The target is a bacterial YaeQ family protein.

Target sequence: MAQKATIYKAHINIADLDRHVYVDMTHTIACHPSETLQRMMLRLLAWGLNADENLTFTKGVSAADEPDLWCKNLSDEIELWIDLGLPDEKRIRKASNRSKQVIIFAYGDRAAPIWWQQNKIKINQFDNISVVYIKDETLAELEALIERSMQLQLTIEGEQAWLSSNNGDCTIIPEWWHR

Starting binder sequence: DRYEKYKKQYLELLAQGKSPLDAFIELQKRAAAEADGNGNASFMAVVSVYLDYKAGKLDLSELRRQ

This is the structural model for those sequences.
Amino acid sequence: MAQKATIYKAHINIADLDRHVYVDMTHTIACHPSETLQRMMLRLLAWGLNADENLTFTKGVSAADEPDLWCKNLSDEIELWIDLGLPDEKRIRKASNRSKQVIIFAYGDRAAPIWWQQNKIKINQFDNISVVYIKDETLAELEALIERSMQLQLTIEGEQAWLSSNNGDCTIIPEWWHR
Amino acid sequence: DRYEKYKKQYLELLAQGKSPLDAFIELQKRAAAEADGNGNASFMAVVSVYLDYKAGKLDLSELRRQ
């Protein structure tokens, strides 16, 4: 029997000064027992960095046919596919073939560089995949912001981001391995 | 009004030596903490102050007028 997810609320104000996108939104985020708190916060960060009225969290971690987040248009076509982690070649190809754009948020200071070396030539063969690396230190800072009802402010300028709350601050400098 | 309140606070933070971005981030934290049930209006007021500053429409001399 699967354990129940823990429900978090995140009220987030986003000032994306690079895209001129301004958001005030509250997310109800389920963190399932199989997902780490760091991964949950990375889902929220990925949402904030790509904020769009049609961007949604999907139902499941590691669902074979779903990303972690996606943005669909009115015709049910996938405009943006966001994966968190280190997808294998089969999943990379599926994401690229089904979507206009793919972003992979790679993390894991030991595993992610190895994964990148193994997959970078294959990824470079697709014209719609971007890869961004998030350091373990950044994930730890994101985790430190967690409480059941979060009040968050995200500022994006110059391809850097600052996420803050009453619990602390996190500076995010995305390391793009591929654009 | 909200804009004038946050404009004054923003300029005060700059006068204290905060960078424009650090002052903006601090001001967003203040606006969020005020929990008045109309958080979006406060958030957008702070955004508007910052954008006006970046556009050259504000400077520290305005602290003397209020």

All structures and outcomes described here are computed predictions, not measurements, and real binding may differ.

## Design 1: Y50→A

The Y50→A variant is predicted to bind the target far worse than the starting binder, which remains the reference, meaning the best design so far. Y50, on the binder's third helix, rests against target L17 and hydrogen-bonds to target E157. With alanine there, the binder cannot be placed reliably. A methyl group has neither tyrosine's reach nor its hydroxyl, so the replacement probably removes an anchor.

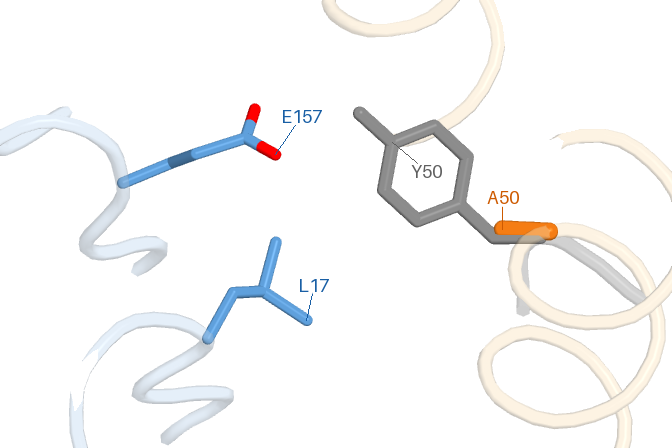
Y50→A laid onto the reference pose, with the old side chain in gray, the new one in orange, and target L17 and E157 in blue. In every panel, a dashed line is a polar contact in that particular model; only those that persist from model to model count as bonds in the text.

## Design 2: L21→I

Predicted binding to the target improves under L21→I. On the binder's second helix, isoleucine lies against target W162 just as leucine does, but the binder shifts. Its Q28 gains hydrogen bonds to target T155 and the backbone of target Q153 and W162, while its F24 leaves target A15 and its N40 leaves target D24. Isoleucine branches closer to the backbone, which may seat the helix better for Q28. This design becomes the reference.

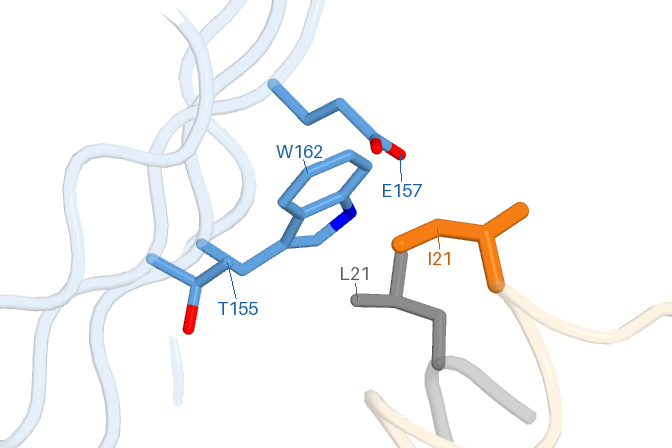
L21→I beside target T155, E157 and W162.

## Design 3: F43→E

Grafting F43→E onto the reference is expected to loosen its grip on the target severely. F43, on the binder's third helix, covers N13, A15 and Q153 on the target's strands, and the glutamate variant has no dependable docking arrangement. Burying a charge where a nonpolar ring sits is likely to be costly. The replacement is dropped.

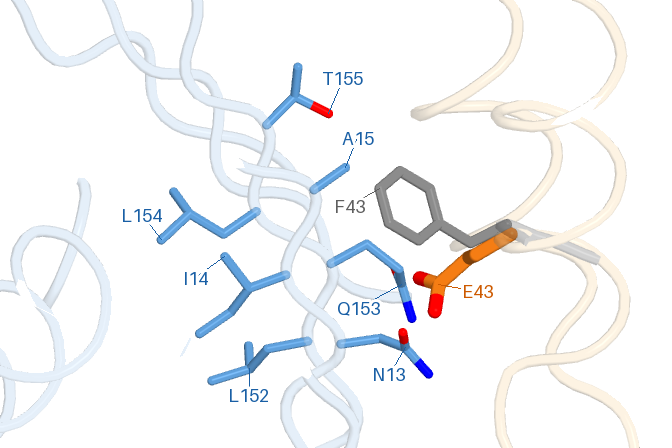
F43→E laid onto the reference pose, near target N13, A15 and Q153.

## Design 4: Q28→L

The binder with Q28→L is a much weaker predicted hit than the reference. Binder Q28 hydrogen-bonds to target T155 and S164 and to the backbone of target Q153 and W162. Leucine only leans on Q153, and the binder shifts, its A32 leaving target S164 and S165. The site appears to need polar groups that a similarly sized hydrocarbon cannot supply. Q28 stays.

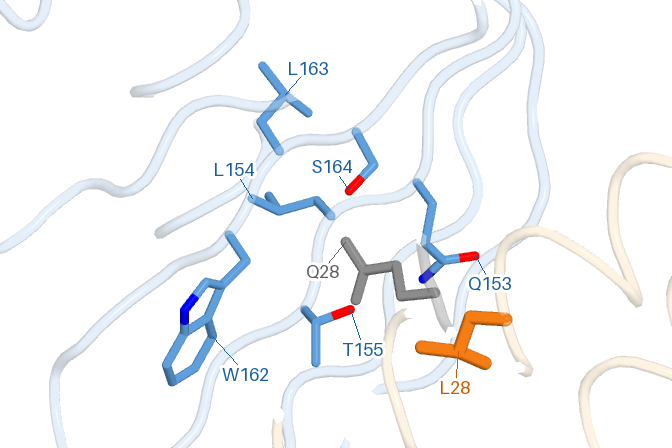
Q28→L among target Q153, T155, W162 and S164.

## Design 5: Q28→R, N40→E, F43→I, L51→F

Owing to Q28→R, N40→E, F43→I and L51→F together, the modelled complex weakens. The binder docks differently, with its R28 hydrogen-bonding to target N13, T155 and the L154 backbone. Binder position 40 moves from target H11, N13 and Q153 to L17, H20 and Y22. Binder I43 also meets target L17, and position 51 trades target Y22 for W162 and D169. No single replacement can be blamed in such a broad rearrangement, and none is kept.

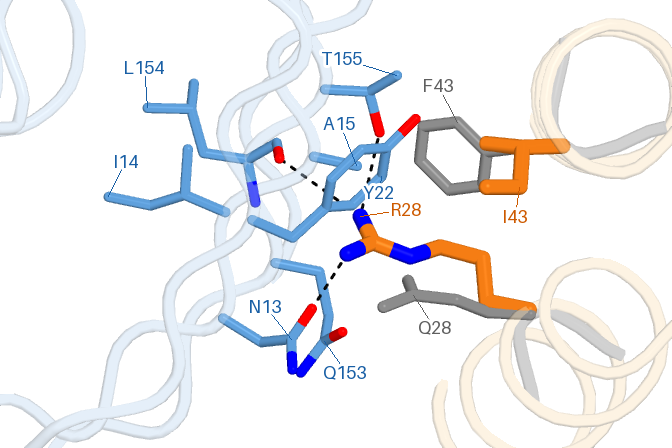
Q28→R and F43→I with target N13, Y22, L154 and T155, the reference binder laid onto the new pose.

## Design 6: F43→W

The F43→W variant binds the target worse in the prediction. Tryptophan keeps the contact with target N13 but exchanges A15 and Q153 for I14, Y22 and V23. As the binder shifts, its Q28 loses hydrogen bonds to target S164 and the backbone of Q153 and W162. The larger ring may be too bulky to let the helices settle well, and the reference is unchanged.

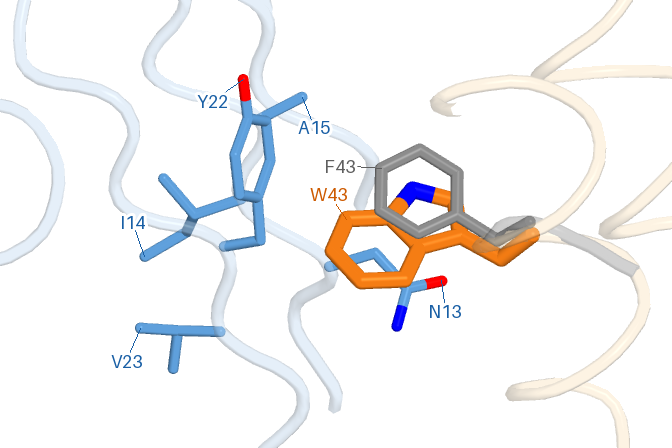
F43→W with target N13, I14, Y22 and V23, the reference binder laid onto the new pose.

## Design 7: V47→L

Binding under V47→L is predicted to be impaired. Valine, on the binder's third helix, touches target A15, whereas leucine reaches target Y22. The binder again slides, and its Q28 gives up the same hydrogen bonds as in design 6. The extra carbon plausibly disturbs a close fit against the strands, so V47 is retained.

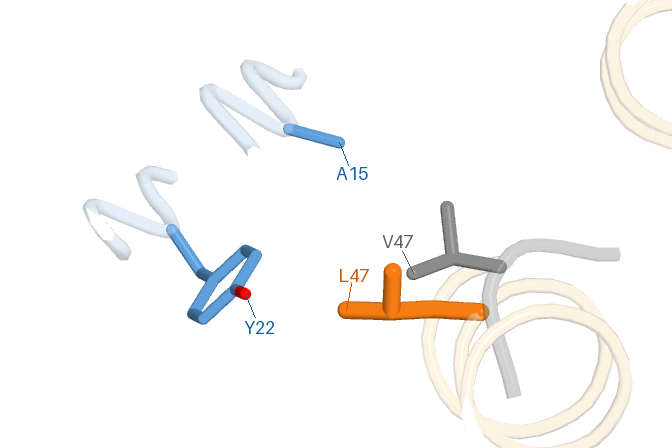
V47→L next to target A15 and Y22.

## Design 8: F24→Q, N40→D, F43→A, Y50→W

Grafting F24→Q, N40→D, F43→A and Y50→W onto the reference leaves its computed grip about unchanged. The binding arrangement is nevertheless different. Binder position 24 moves from target T155 to Q153, and binder D40 and A43 both meet target L17, with D40 hydrogen-bonding to target Y22. Binder position 50 leaves target L17 and E157 to bond with S164 and D169. The new contacts seem to offset the lost ones, which says little about each replacement in the original arrangement. The reference stands.

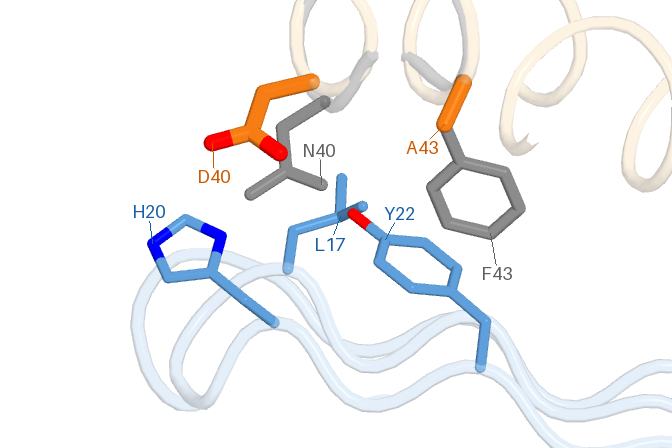
N40→D and F43→A with target L17, H20 and Y22, the reference binder laid onto the new pose.

## Design 9: K29→H

With K29→H, the binder is predicted to be a weaker hit than the reference. K29, on its second helix, forms a salt bridge with target D169. Histidine, shorter and mostly uncharged, makes a hydrogen bond there instead, and binder Q28 loses its bonds to target S164 and the Q153 and W162 backbone. Losing the charge pair may contribute to the decline. K29 stays.

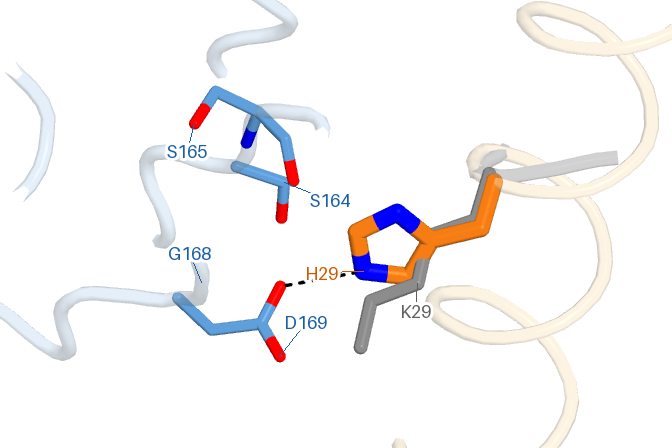
K29→H near target S164 and D169, the reference binder laid onto the new pose.

## Design 10: F24→Q, I25→P, Q28→N, L51→W

With F24→Q, I25→P, Q28→N and L51→W, the complex is expected to weaken greatly. In the reference, binder F24 and I25 touch target T155, I25 also touches target W162, and binder L51 meets target Y22. The variant has no reliable placement to compare. Proline may distort the second helix, and asparagine may fall short of Q28's hydrogen-bond partners, but the effects cannot be separated. All are discarded.

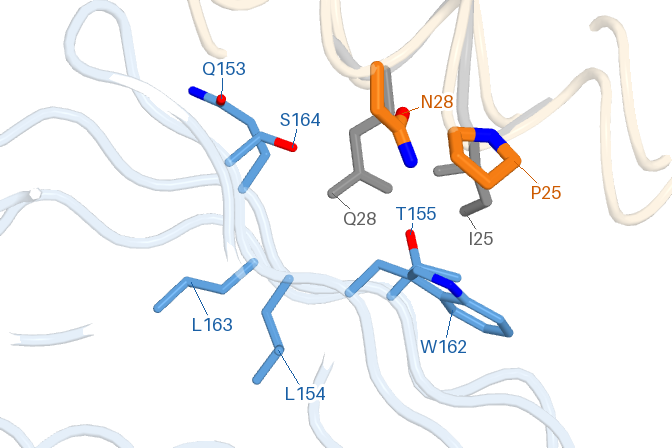
Q28→N and I25→P laid onto the reference pose, near target Q153, T155, W162 and S164.

## Design 11: Y50→Q

The Y50→Q variant is modelled as binding the target far worse. Tyrosine's contacts with target L17 and E157 disappear, and the binder adopts another orientation in which glutamine only grazes target S164 and D169. Taken with the alanine result, this suggests that hydrogen-bonding ability alone cannot stand in for the large aromatic ring. Y50 is kept.

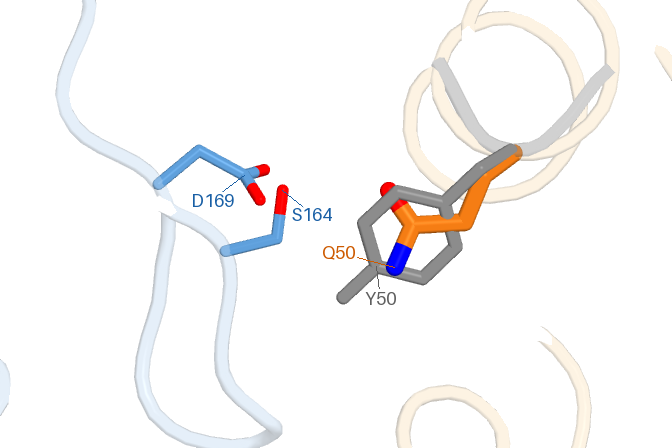
Y50→Q with target S164 and D169, the reference binder laid onto the new pose.

## Design 12: K29→Y

Under K29→Y, computed binding is impaired. The salt bridge to target D169 gives way to a hydrogen bond with target N166 and a backbone hydrogen bond with target Q153. The binder shifts, bringing its F43 and M44 onto target Y22, while its Q28 loses bonds to target T155 and the Q153 and W162 backbone. As with histidine, a neutral ring seems a poor substitute for lysine's flexible, charged chain. The replacement is not adopted.

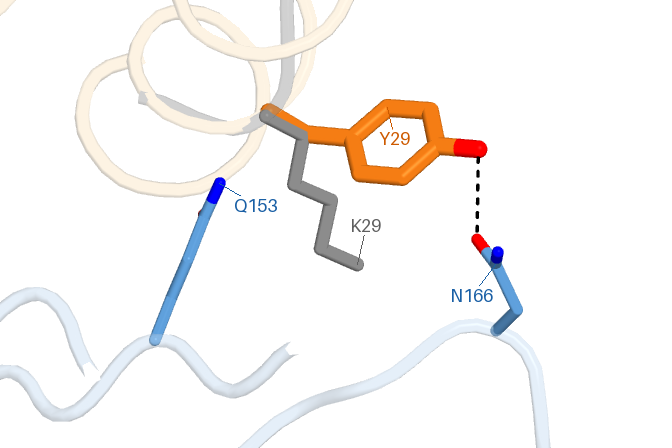
K29→Y with target Q153 and N166, the reference binder laid onto the new pose.

## Design 13: N40→S

Adding N40→S to the reference leaves its predicted grip much the same. Asparagine, on the binder's third helix, hydrogen-bonds to target H11 and Q153, while serine bonds to target N13 and D24. One set of polar partners apparently serves about as well as the other. The reference keeps N40.

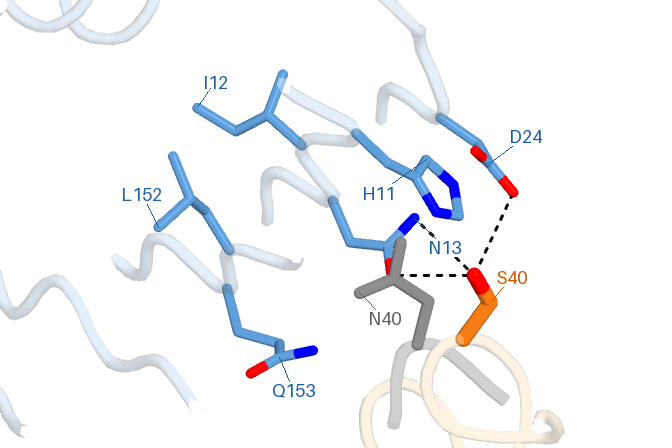
N40→S among target H11, N13, D24 and Q153.

## Design 14: F43→L

The binder with F43→L is a stronger predicted hit than the reference. Position 43 moves from target N13, A15 and Q153 onto Y22, and the binder shifts. Its F24 regains target A15, and its I25 forms a backbone hydrogen bond with target Q153. Binder Q28 loses its bonds to target S164 and the Q153 and W162 backbone, but gains one to the backbone of target N13.

Those lost bonds therefore seem replaceable, and their loss alone does not explain designs 6, 7 and 9. A smaller side chain that is still nonpolar may allow a better overall seating. This design becomes the reference.

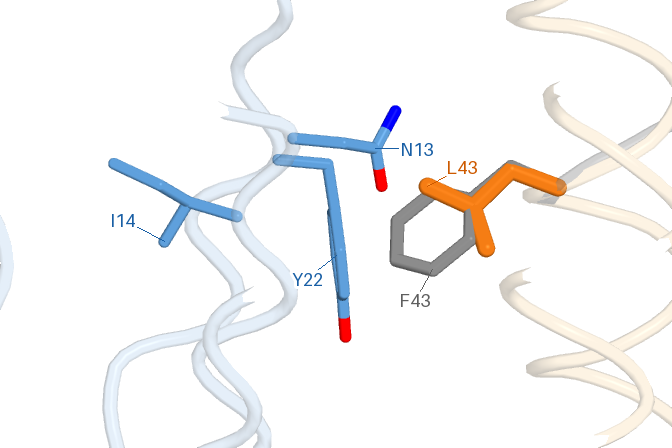
F43→L with target N13, I14 and Y22, the previous binder laid onto the new pose.

## Design 15: I21→T

Owing to I21→T, the predicted complex weakens sharply. Binder I21 lies against target E157 and W162. Threonine still touches W162 and even hydrogen-bonds to E157, so the contacts do not account for so large a drop. One possibility is that the smaller, more polar side chain covers the tryptophan less well. I21 stays.

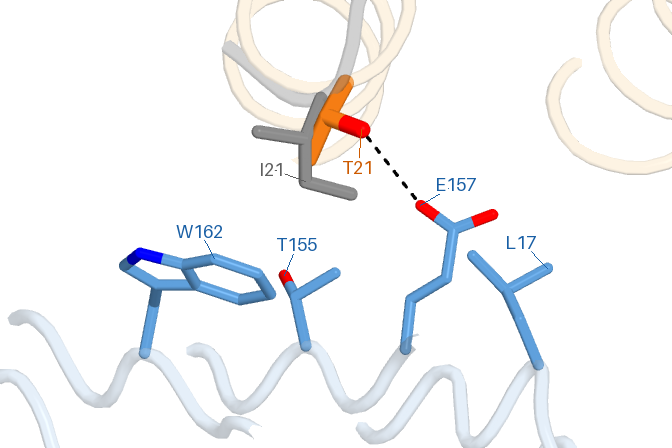
I21→T beside target L17, T155, E157 and W162.

## Design 16: D22→L, R30→Q, N40→Q, S42→T

The variant carrying D22→L, R30→Q, N40→Q and S42→T is predicted to bind the target better. None of these binder positions has a lasting target contact in the reference, and afterward only Q40 does, hydrogen-bonding to the backbone of target Y22 and D24. Binder A32 and L43 also gain contact with target N13, while binder I25 and K29 lose backbone hydrogen bonds with target Q153. Glutamine's longer reach at position 40 is a plausible contributor, but no design tests it alone. The whole set is carried into the new reference.

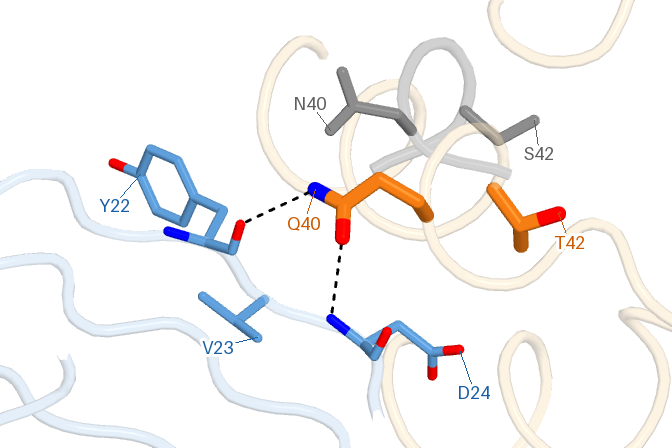
N40→Q and S42→T with target Y22, V23 and D24.

## Design 17: I21→T, K29→M, A32→L, L43→I

Under I21→T, K29→M, A32→L and L43→I, modelled binding is heavily impaired. Binder M29 adds contact with target S164 and S165, and binder L32 with target Q153. However, binder position 21 loses target E157, position 43 loses target Y22 and V23, and binder Q28 no longer hydrogen-bonds to target N13. I21→T is a suspect, given its effect alone in design 15, though the others may contribute. None is kept.

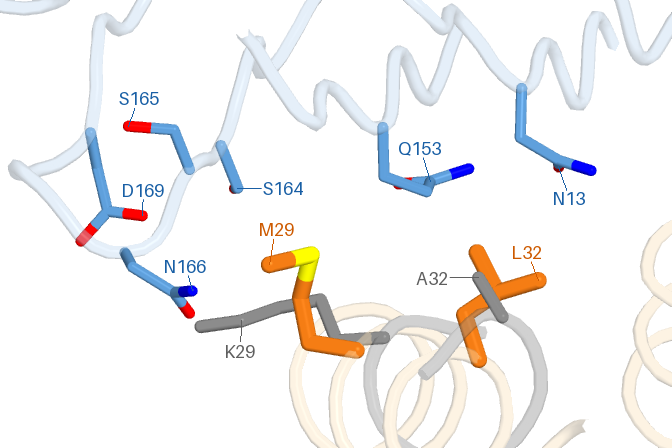
K29→M and A32→L near target N13, Q153, S164 and S165.

## Design 18: L43→N

Grafting L43→N onto the reference is predicted to loosen its grip. Leucine lies across target N13, Y22 and V23, whereas asparagine keeps only N13 and adds a hydrogen bond to target D24. Binder Q28 also loses its bonds to target N13 and the L154 backbone. Since the side chains are similar in size, leucine's nonpolar surface is probably what matters. L43 stays.

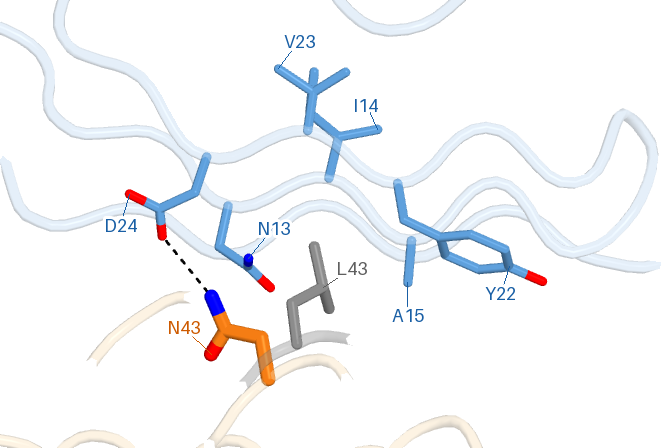
L43→N among target N13, Y22, V23 and D24.

## What the predictions favor

The best design overall is design 16, which is predicted to bind far better than the starting binder and has a confidently modelled interface. It carries L21→I, D22→L, R30→Q, N40→Q, S42→T and F43→L.

Final binder sequence: DRYEKYKKQYLELLAQGKSPILAFIELQKQAAAEADGNGQATLMAVVSVYLDYKAGKLDLSELRRQ

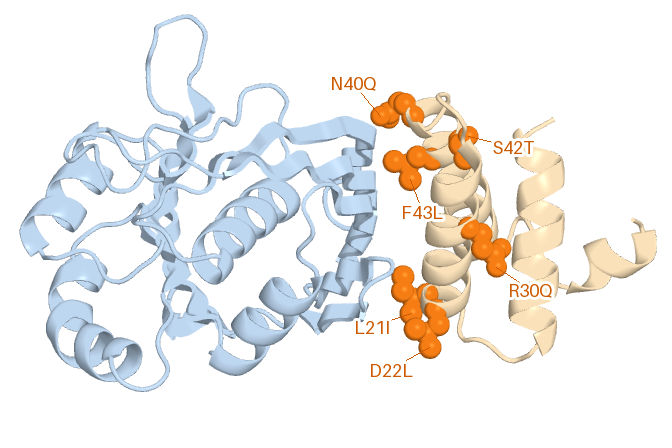
The whole final complex, with the target in pale blue, the binder in pale orange, and side chains that differ from the start as orange spheres.

The predictions favor two helices laid across the target's strands, combining nonpolar contact with well-placed hydrogen bonds. On the binder's second helix, they favor isoleucine at 21 against target W162, with nonpolar F24 and I25 alongside on target T155. Position 28 suits glutamine, whose amide bonds to target N13, T155 and the strand backbone. Lysine is preferred to histidine or tyrosine at 29, although it ends up against target Q153 without its earlier salt bridge.

On the third helix, they favor leucine at 43 and compact valine at 47, which join binder M44 around target Y22. Tyrosine at 50 spans target L17 and E157, and binder K54 pairs with the same glutamate. Position 40 accepts several neutral polar residues, with glutamine reaching the target backbone.

In this arrangement, the predictions argue against alanine or glutamine at binder position 50, threonine at 21, leucine at 28 or 47, and acidic, polar or oversized side chains at 43. Even conservative replacements can move the whole binder, so a new hydrogen bond needs weighing against what changes elsewhere.